A lysine projects from a helix of the target, a bacterial thioredoxin family protein, placing a positive charge beside a stretch of exposed loop backbone and hydrophobic side chains. The binder facing this site is an antibody Fv.

Target sequence: MLKIQVVGSGCPSCQKLEAVCREIVSENQMEAEIEKITDFHQFADLGILLTPGLLINGKVASMGKIPVKATIKSWLDAANQ

Starting design: VH: QVQLVQSGAEVKKPGASVKVSCKASGYTFTDHDINWMRQAPGQGLEWMGWIYVELSKPTYADKFQGRVTFTLDTSISTAYMELSRLRSDDTAVYYCARTGEEDEYFGAFDIWGQGTLVTVSS VL: DVVMTQSPLSLPVTLGQPASISCRSSQSYPPLLWRQHLHWYLQKPGQSPQLLIYEASKRASGVPDRFSGSGSGTDFTLKISRVEAEDVGVYYCMQTLQSPVTFGQGTKLEIK

All structures and binding outcomes here are computed predictions, and none has been measured. Binder residues are labelled VH or VL and numbered sequentially along each chain; unlabelled residues belong to the target. Each trial modifies the best design so far, called the reference.

Trial 1 combines VH Asp33→Glu/Phe106→Ser with VL Arg35→Tyr/Leu97→Ile, and the complex is predicted to be about as tight as the starting one. VH Glu33 keeps the salt bridge to the helical lysine, Lys16, and VL Ile97 keeps its backbone hydrogen bonds to Ser9 and Cys11. VH Ser106 and VL Tyr35 lose steady contact, while VL Tyr29 newly meets Phe40 and VL Gln36 meets Leu50. Gains may offset losses, and the starting design remains the reference.

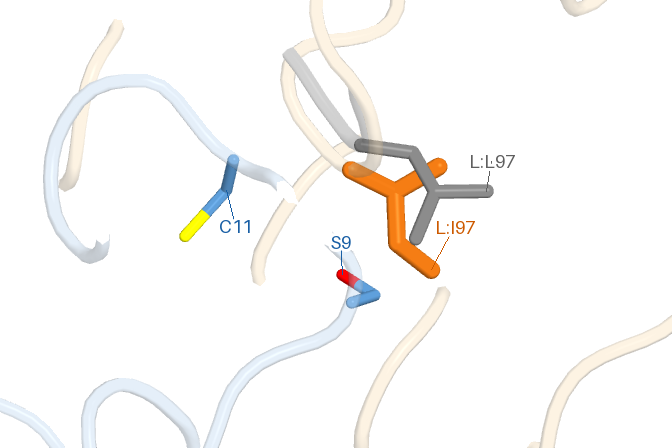
VL Leu97→Ile beside Ser9 and Cys11, with the old side chain gray, the new one orange and target residues blue. Here and below, any dashes link polar atoms that lie close in one sampled model; the text follows the consensus of the predictions, so the two can differ.

In trial 2, VL Leu97→Val is engineered into the reference and tightens predicted binding. This CDR-L3 residue keeps its backbone hydrogen bond to Ser9 but loses its packing there and, in this model, its bond to Cys11. In CDR-L1, VL Trp34 leaves Leu49, VL Tyr29 settles against Phe40, and VL Gln36 touches Leu50 and hydrogen-bonds to the Thr51 backbone. The smaller side chain may let the light chain seat better. The change is carried forward.

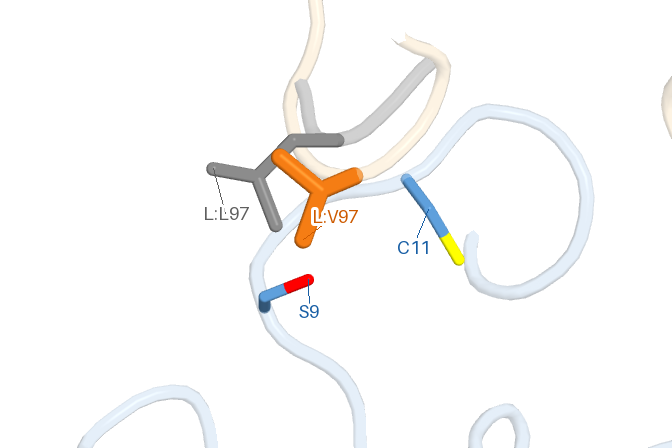
VL Leu97→Val beside Ser9 and Cys11.

In trial 3, VH Glu102→Arg/Phe106→Tyr with VL Gln36→Leu/Val97→Leu renders the antibody a weaker predicted binder. In the reference, VH Glu102 pairs with Lys65, and VH Phe106 lies against Ser13, Pro52, Lys65 and Ile66. Arginine could repel Lys65, and leucine cannot make the side-chain hydrogen bond of VL Gln36. The variant cannot be placed reliably on the target, however, and no single change can be blamed.

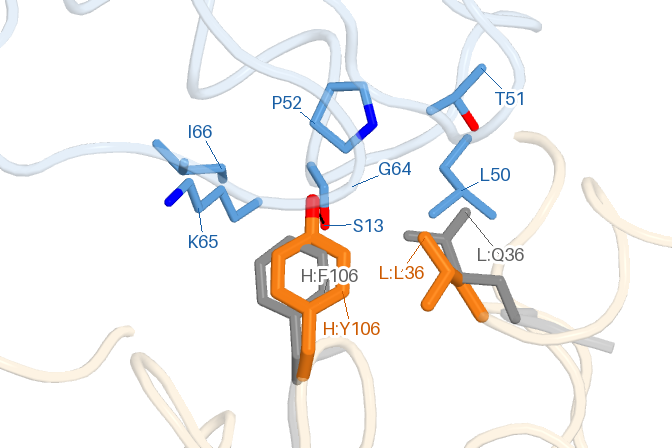
VH Phe106→Tyr and VL Gln36→Leu among Ser13, Leu50, Thr51, Pro52 and Lys65.

Trial 4, VH Asp33→Ser, is classed by the prediction as strongly affinity-reducing. The aspartate in CDR-H1 both rests against Lys16 and forms a salt bridge with it. No dependable structure emerges for the variant, but serine is neutral, so loss of the charge pair is the likely cause.

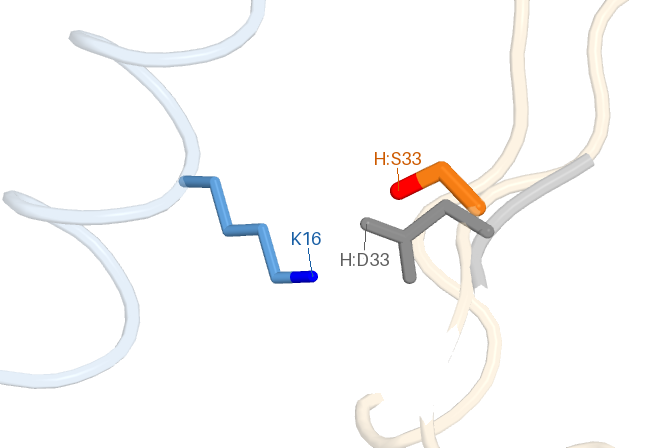
VH Asp33→Ser beside Lys16.

Trial 5 makes VL Tyr29→Leu, and the modelled complex is far weaker than the reference. The tyrosine in CDR-L1 lies against Ser9 and Phe40. A branched leucine may fit that space poorly, although the variant's position is too uncertain to show this.

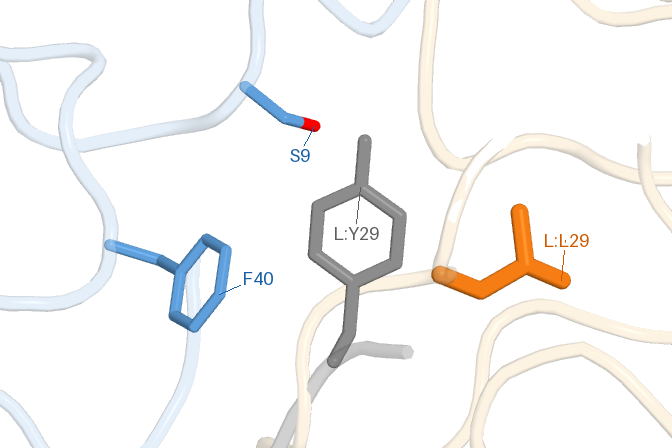
VL Tyr29→Leu beside Ser9 and Phe40.

Introduced in trial 6, VH Tyr52→Ile greatly tightens predicted binding. The tyrosine in CDR-H2 touches Lys16 and Ala19, whereas isoleucine touches only Lys16. VH Lys57 also leaves Ala19, and VL Val101 leaves Pro12, so the contacts do not explain the gain. A compact aliphatic side chain may simply fit against the helix more easily. This variant becomes the reference.

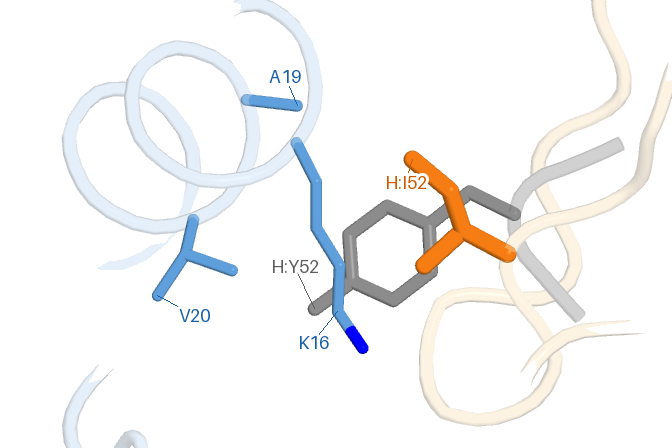
VH Tyr52→Ile beside Lys16, Ala19 and Val20.

Trial 7 repeats VL Tyr29→Leu on the new reference, and it renders predicted binding much weaker. Leucine holds neither Ser9 nor Phe40, and its neighbours suffer too: VL Pro30 leaves Phe40, VL Gln36 loses its bond to Thr51, and VL His37 leaves Cys11. The change appears to disturb the seating of the whole loop.

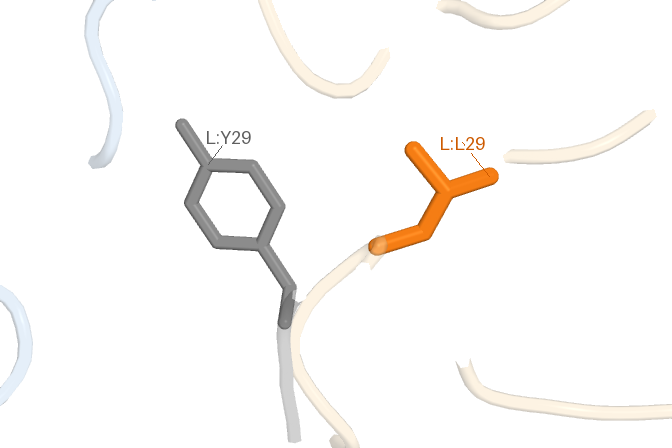
VL Tyr29→Leu, with the earlier binder superposed on the new pose.

Trial 8, VH Phe106→Lys with VL Tyr29→Thr/Pro30→Gly/Val97→Asp, is computed to be strongly affinity-reducing. The phenylalanine in CDR-H3 spans Ser13, Pro52 and Gly64 through Ile66, while lysine only grazes Gly64. VL Thr29 and VL Gly30 scarcely reach Phe40. VL Asp97 adds a hydrogen bond to Ser9, but this probably cannot repay the packing lost in both loops.

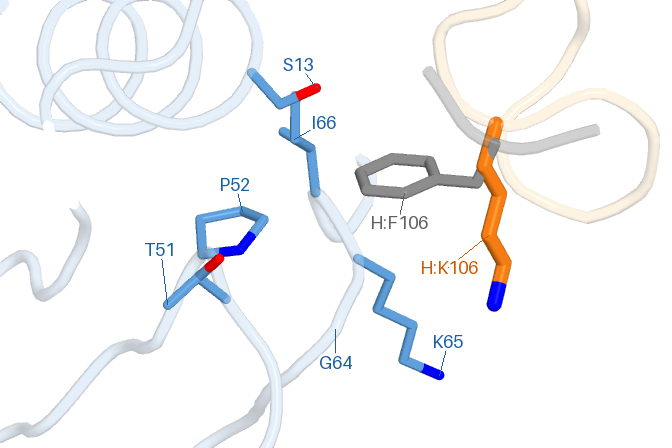
VH Phe106→Lys among Ser13, Pro52, Gly64, Lys65 and Ile66.

With VL Ser28→Asp in trial 9, the variant is expected to bind about as tightly as the reference. The serine only brushes Phe40, and aspartate makes no lasting contact, as suits a position at the rim. VL Gln98 loses a hydrogen bond to the Ser9 backbone at no evident cost. The change is not kept.

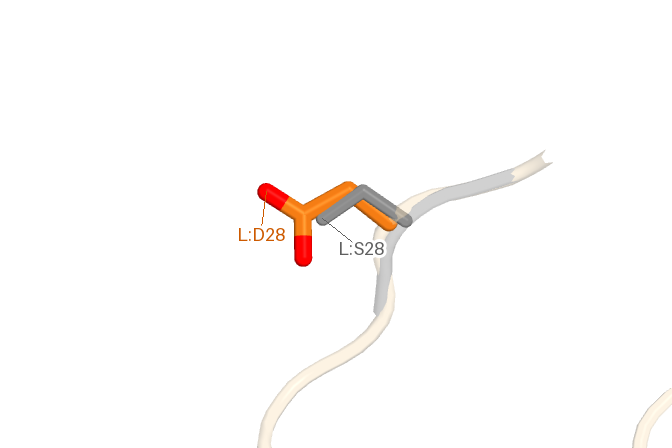
VL Ser28→Asp, with no target residue near enough to be drawn.

Built into the reference in trial 10, VL Leu32→Ile preserves predicted binding. Leucine rests on Leu49 and Leu50, while its isomer hardly reaches Leu49. This piece of CDR-L1 packing seems to contribute little, and the reference stands.

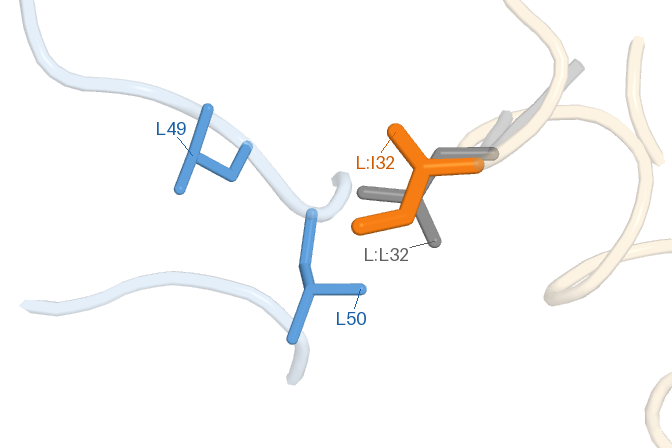
VL Leu32→Ile beside Leu49 and Leu50.

In trial 11, VH Glu54→Asp leaves modelled binding neither clearly stronger nor weaker. The glutamate in CDR-H2 makes only glancing contact with Lys69, so shortening it probably forfeits little. Glutamate is retained.

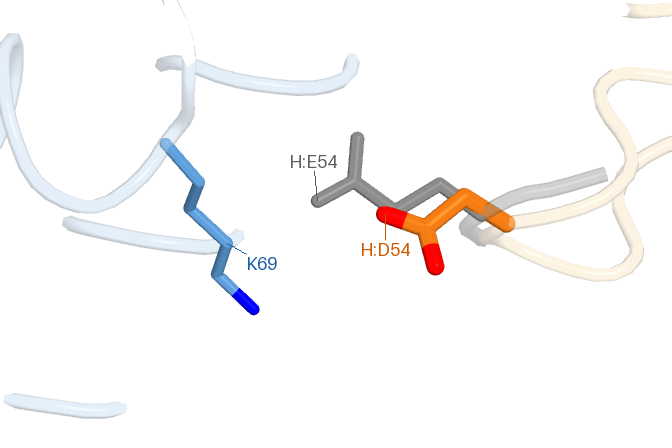
VH Glu54→Asp near Lys69.

Trial 12, VL Thr96→Trp, is predicted to be affinity-reducing. The threonine in CDR-L3 skims Cys11 and Pro12, and tryptophan packs against Pro12. Added contact does not account for a loss, though the large indole may be hard to accommodate here.

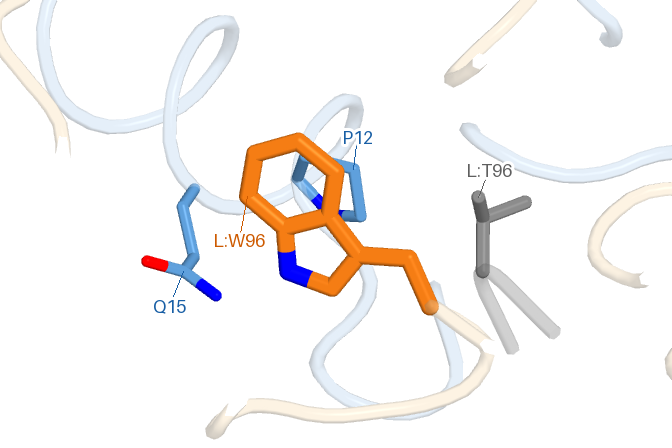
VL Thr96→Trp beside Pro12 and Gln15.

Trial 13 makes VH Asp33→Pro, and the predicted complex is less tight than the reference. Proline scarcely meets Lys16 and forms no salt bridge. Together with the serine and glutamate variants, this suggests that the position needs a carboxylate.

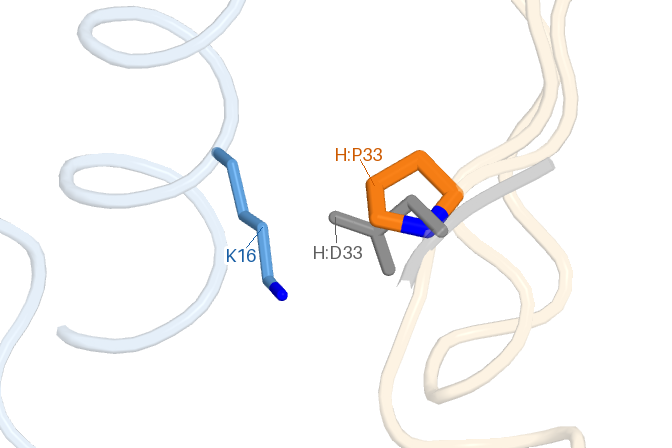
VH Asp33→Pro beside Lys16.

Engineered together in trial 14, VH Asp33→Gly and VL Ser28→Arg/Leu33→Phe/Ser99→Lys greatly loosen predicted binding. In the reference, VL Leu33 touches Thr51, and VL Ser99 bonds backbone to backbone with Gly10. Their fate is unclear because the variant has no trustworthy bound structure. Removing the VH Asp33 salt bridge is a plausible cause, but the other changes may contribute.

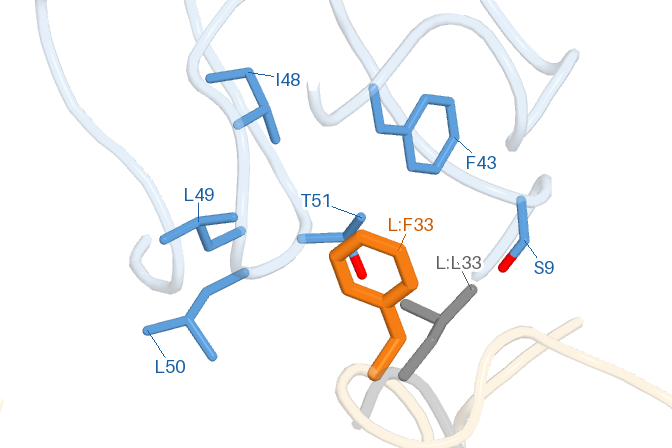
VL Leu33→Phe among Phe43, Leu49, Leu50 and Thr51.

In trial 15, VH Glu101→Gly/Glu102→Gly with VL Tyr29→Gly/Leu33→Ile renders the antibody a stronger predicted binder. Where VL Leu33 touches only Thr51, isoleucine also reaches Phe43, Leu49 and Leu50, a hydrophobic patch suited to an aliphatic side chain. The glycines give up contacts, including a salt bridge from VH Glu101 to Lys16 and the packing of VL Tyr29. That tyrosine is therefore dispensable in this setting, perhaps because glycine lets the loop adjust as leucine cannot, or because the new packing compensates. No change is tested alone, and all four are carried forward.

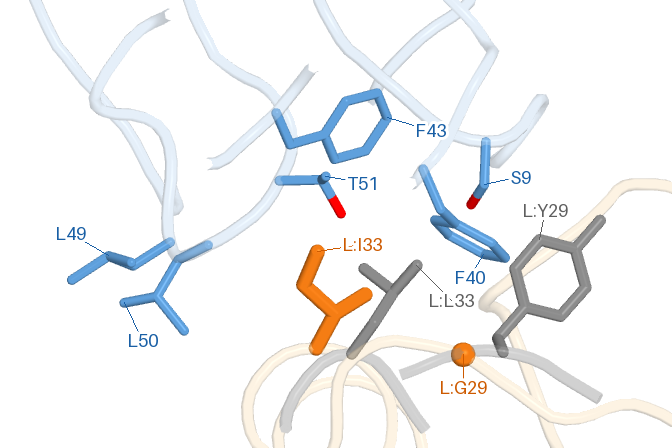
VL Tyr29→Gly/Leu33→Ile among Ser9, Phe40, Phe43, Leu49, Leu50 and Thr51.

Trial 16, VH Leu55→Glu/Phe106→Tyr with VL Gln36→Leu/Val97→Leu, is computed to be strongly affinity-reducing. VH Leu55 lies along Ala19, Val20 and Glu23, where glutamate would put a charge against nonpolar side chains and beside another acid. This remains an inference, since the variant's placement is uncertain and the other three changes also appear in the unfavorable trial 3.

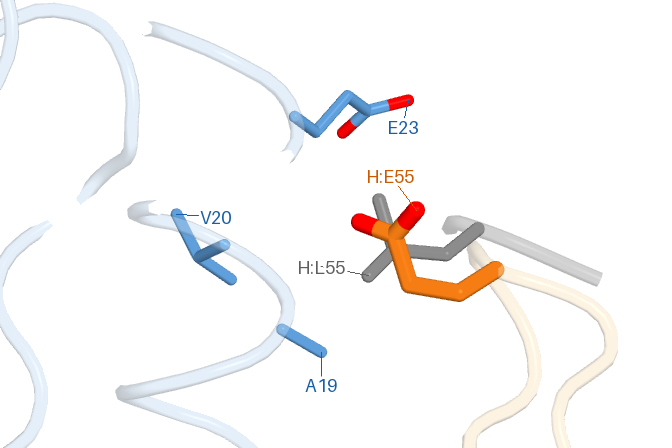
VH Leu55→Glu beside Ala19, Val20 and Glu23.

The best design is that of trial 15, which is predicted to bind far better than the start and has a confidently modelled interface. It carries VH Tyr52→Ile/Glu101→Gly/Glu102→Gly and VL Tyr29→Gly/Leu33→Ile/Leu97→Val.

Final design: VH: QVQLVQSGAEVKKPGASVKVSCKASGYTFTDHDINWMRQAPGQGLEWMGWIIVELSKPTYADKFQGRVTFTLDTSISTAYMELSRLRSDDTAVYYCARTGGGDEYFGAFDIWGQGTLVTVSS VL: DVVMTQSPLSLPVTLGQPASISCRSSQSGPPLIWRQHLHWYLQKPGQSPQLLIYEASKRASGVPDRFSGSGSGTDFTLKISRVEAEDVGVYYCMQTVQSPVTFGQGTKLEIK

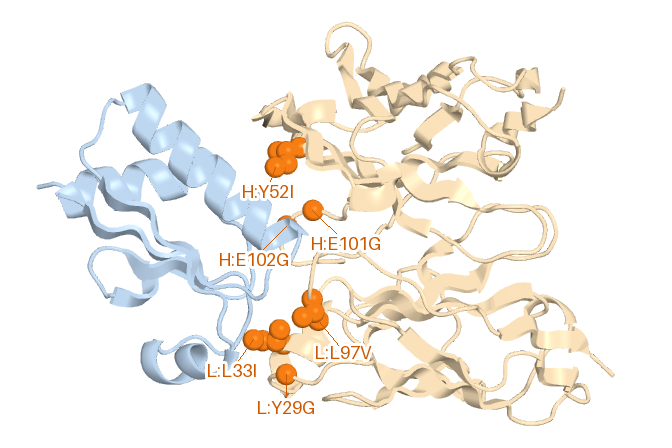
The final complex, with the target pale blue, the binder pale orange and side chains that differ from the start as orange spheres.

Against this target, the predictions favor a carboxylate at VH 33 paired with Lys16, flanked by VH Trp50 and a compact isoleucine at VH 52. The favored design also sets nonpolar side chains on three surfaces: VH Leu55 along the helix, VH Phe106 between Ser13, Pro52 and Lys65, and VL Ile33 on Phe43, Leu49 and Leu50. Support for these three comes only from combined changes. VL Pro30 covers Phe40, polar VL Gln36 and VL His37 hydrogen-bond to Thr51, and the CDR-L3 backbone pairs with Ser9 through Cys11, with valine preferred to leucine at VL 97.

The predictions tolerate modest changes at VH 54, VL 28 and VL 32. They disfavor a neutral residue at VH 33, leucine in place of tyrosine at VL 29, tryptophan at VL 96 and, less certainly, a charge at VH 55 or VH 106.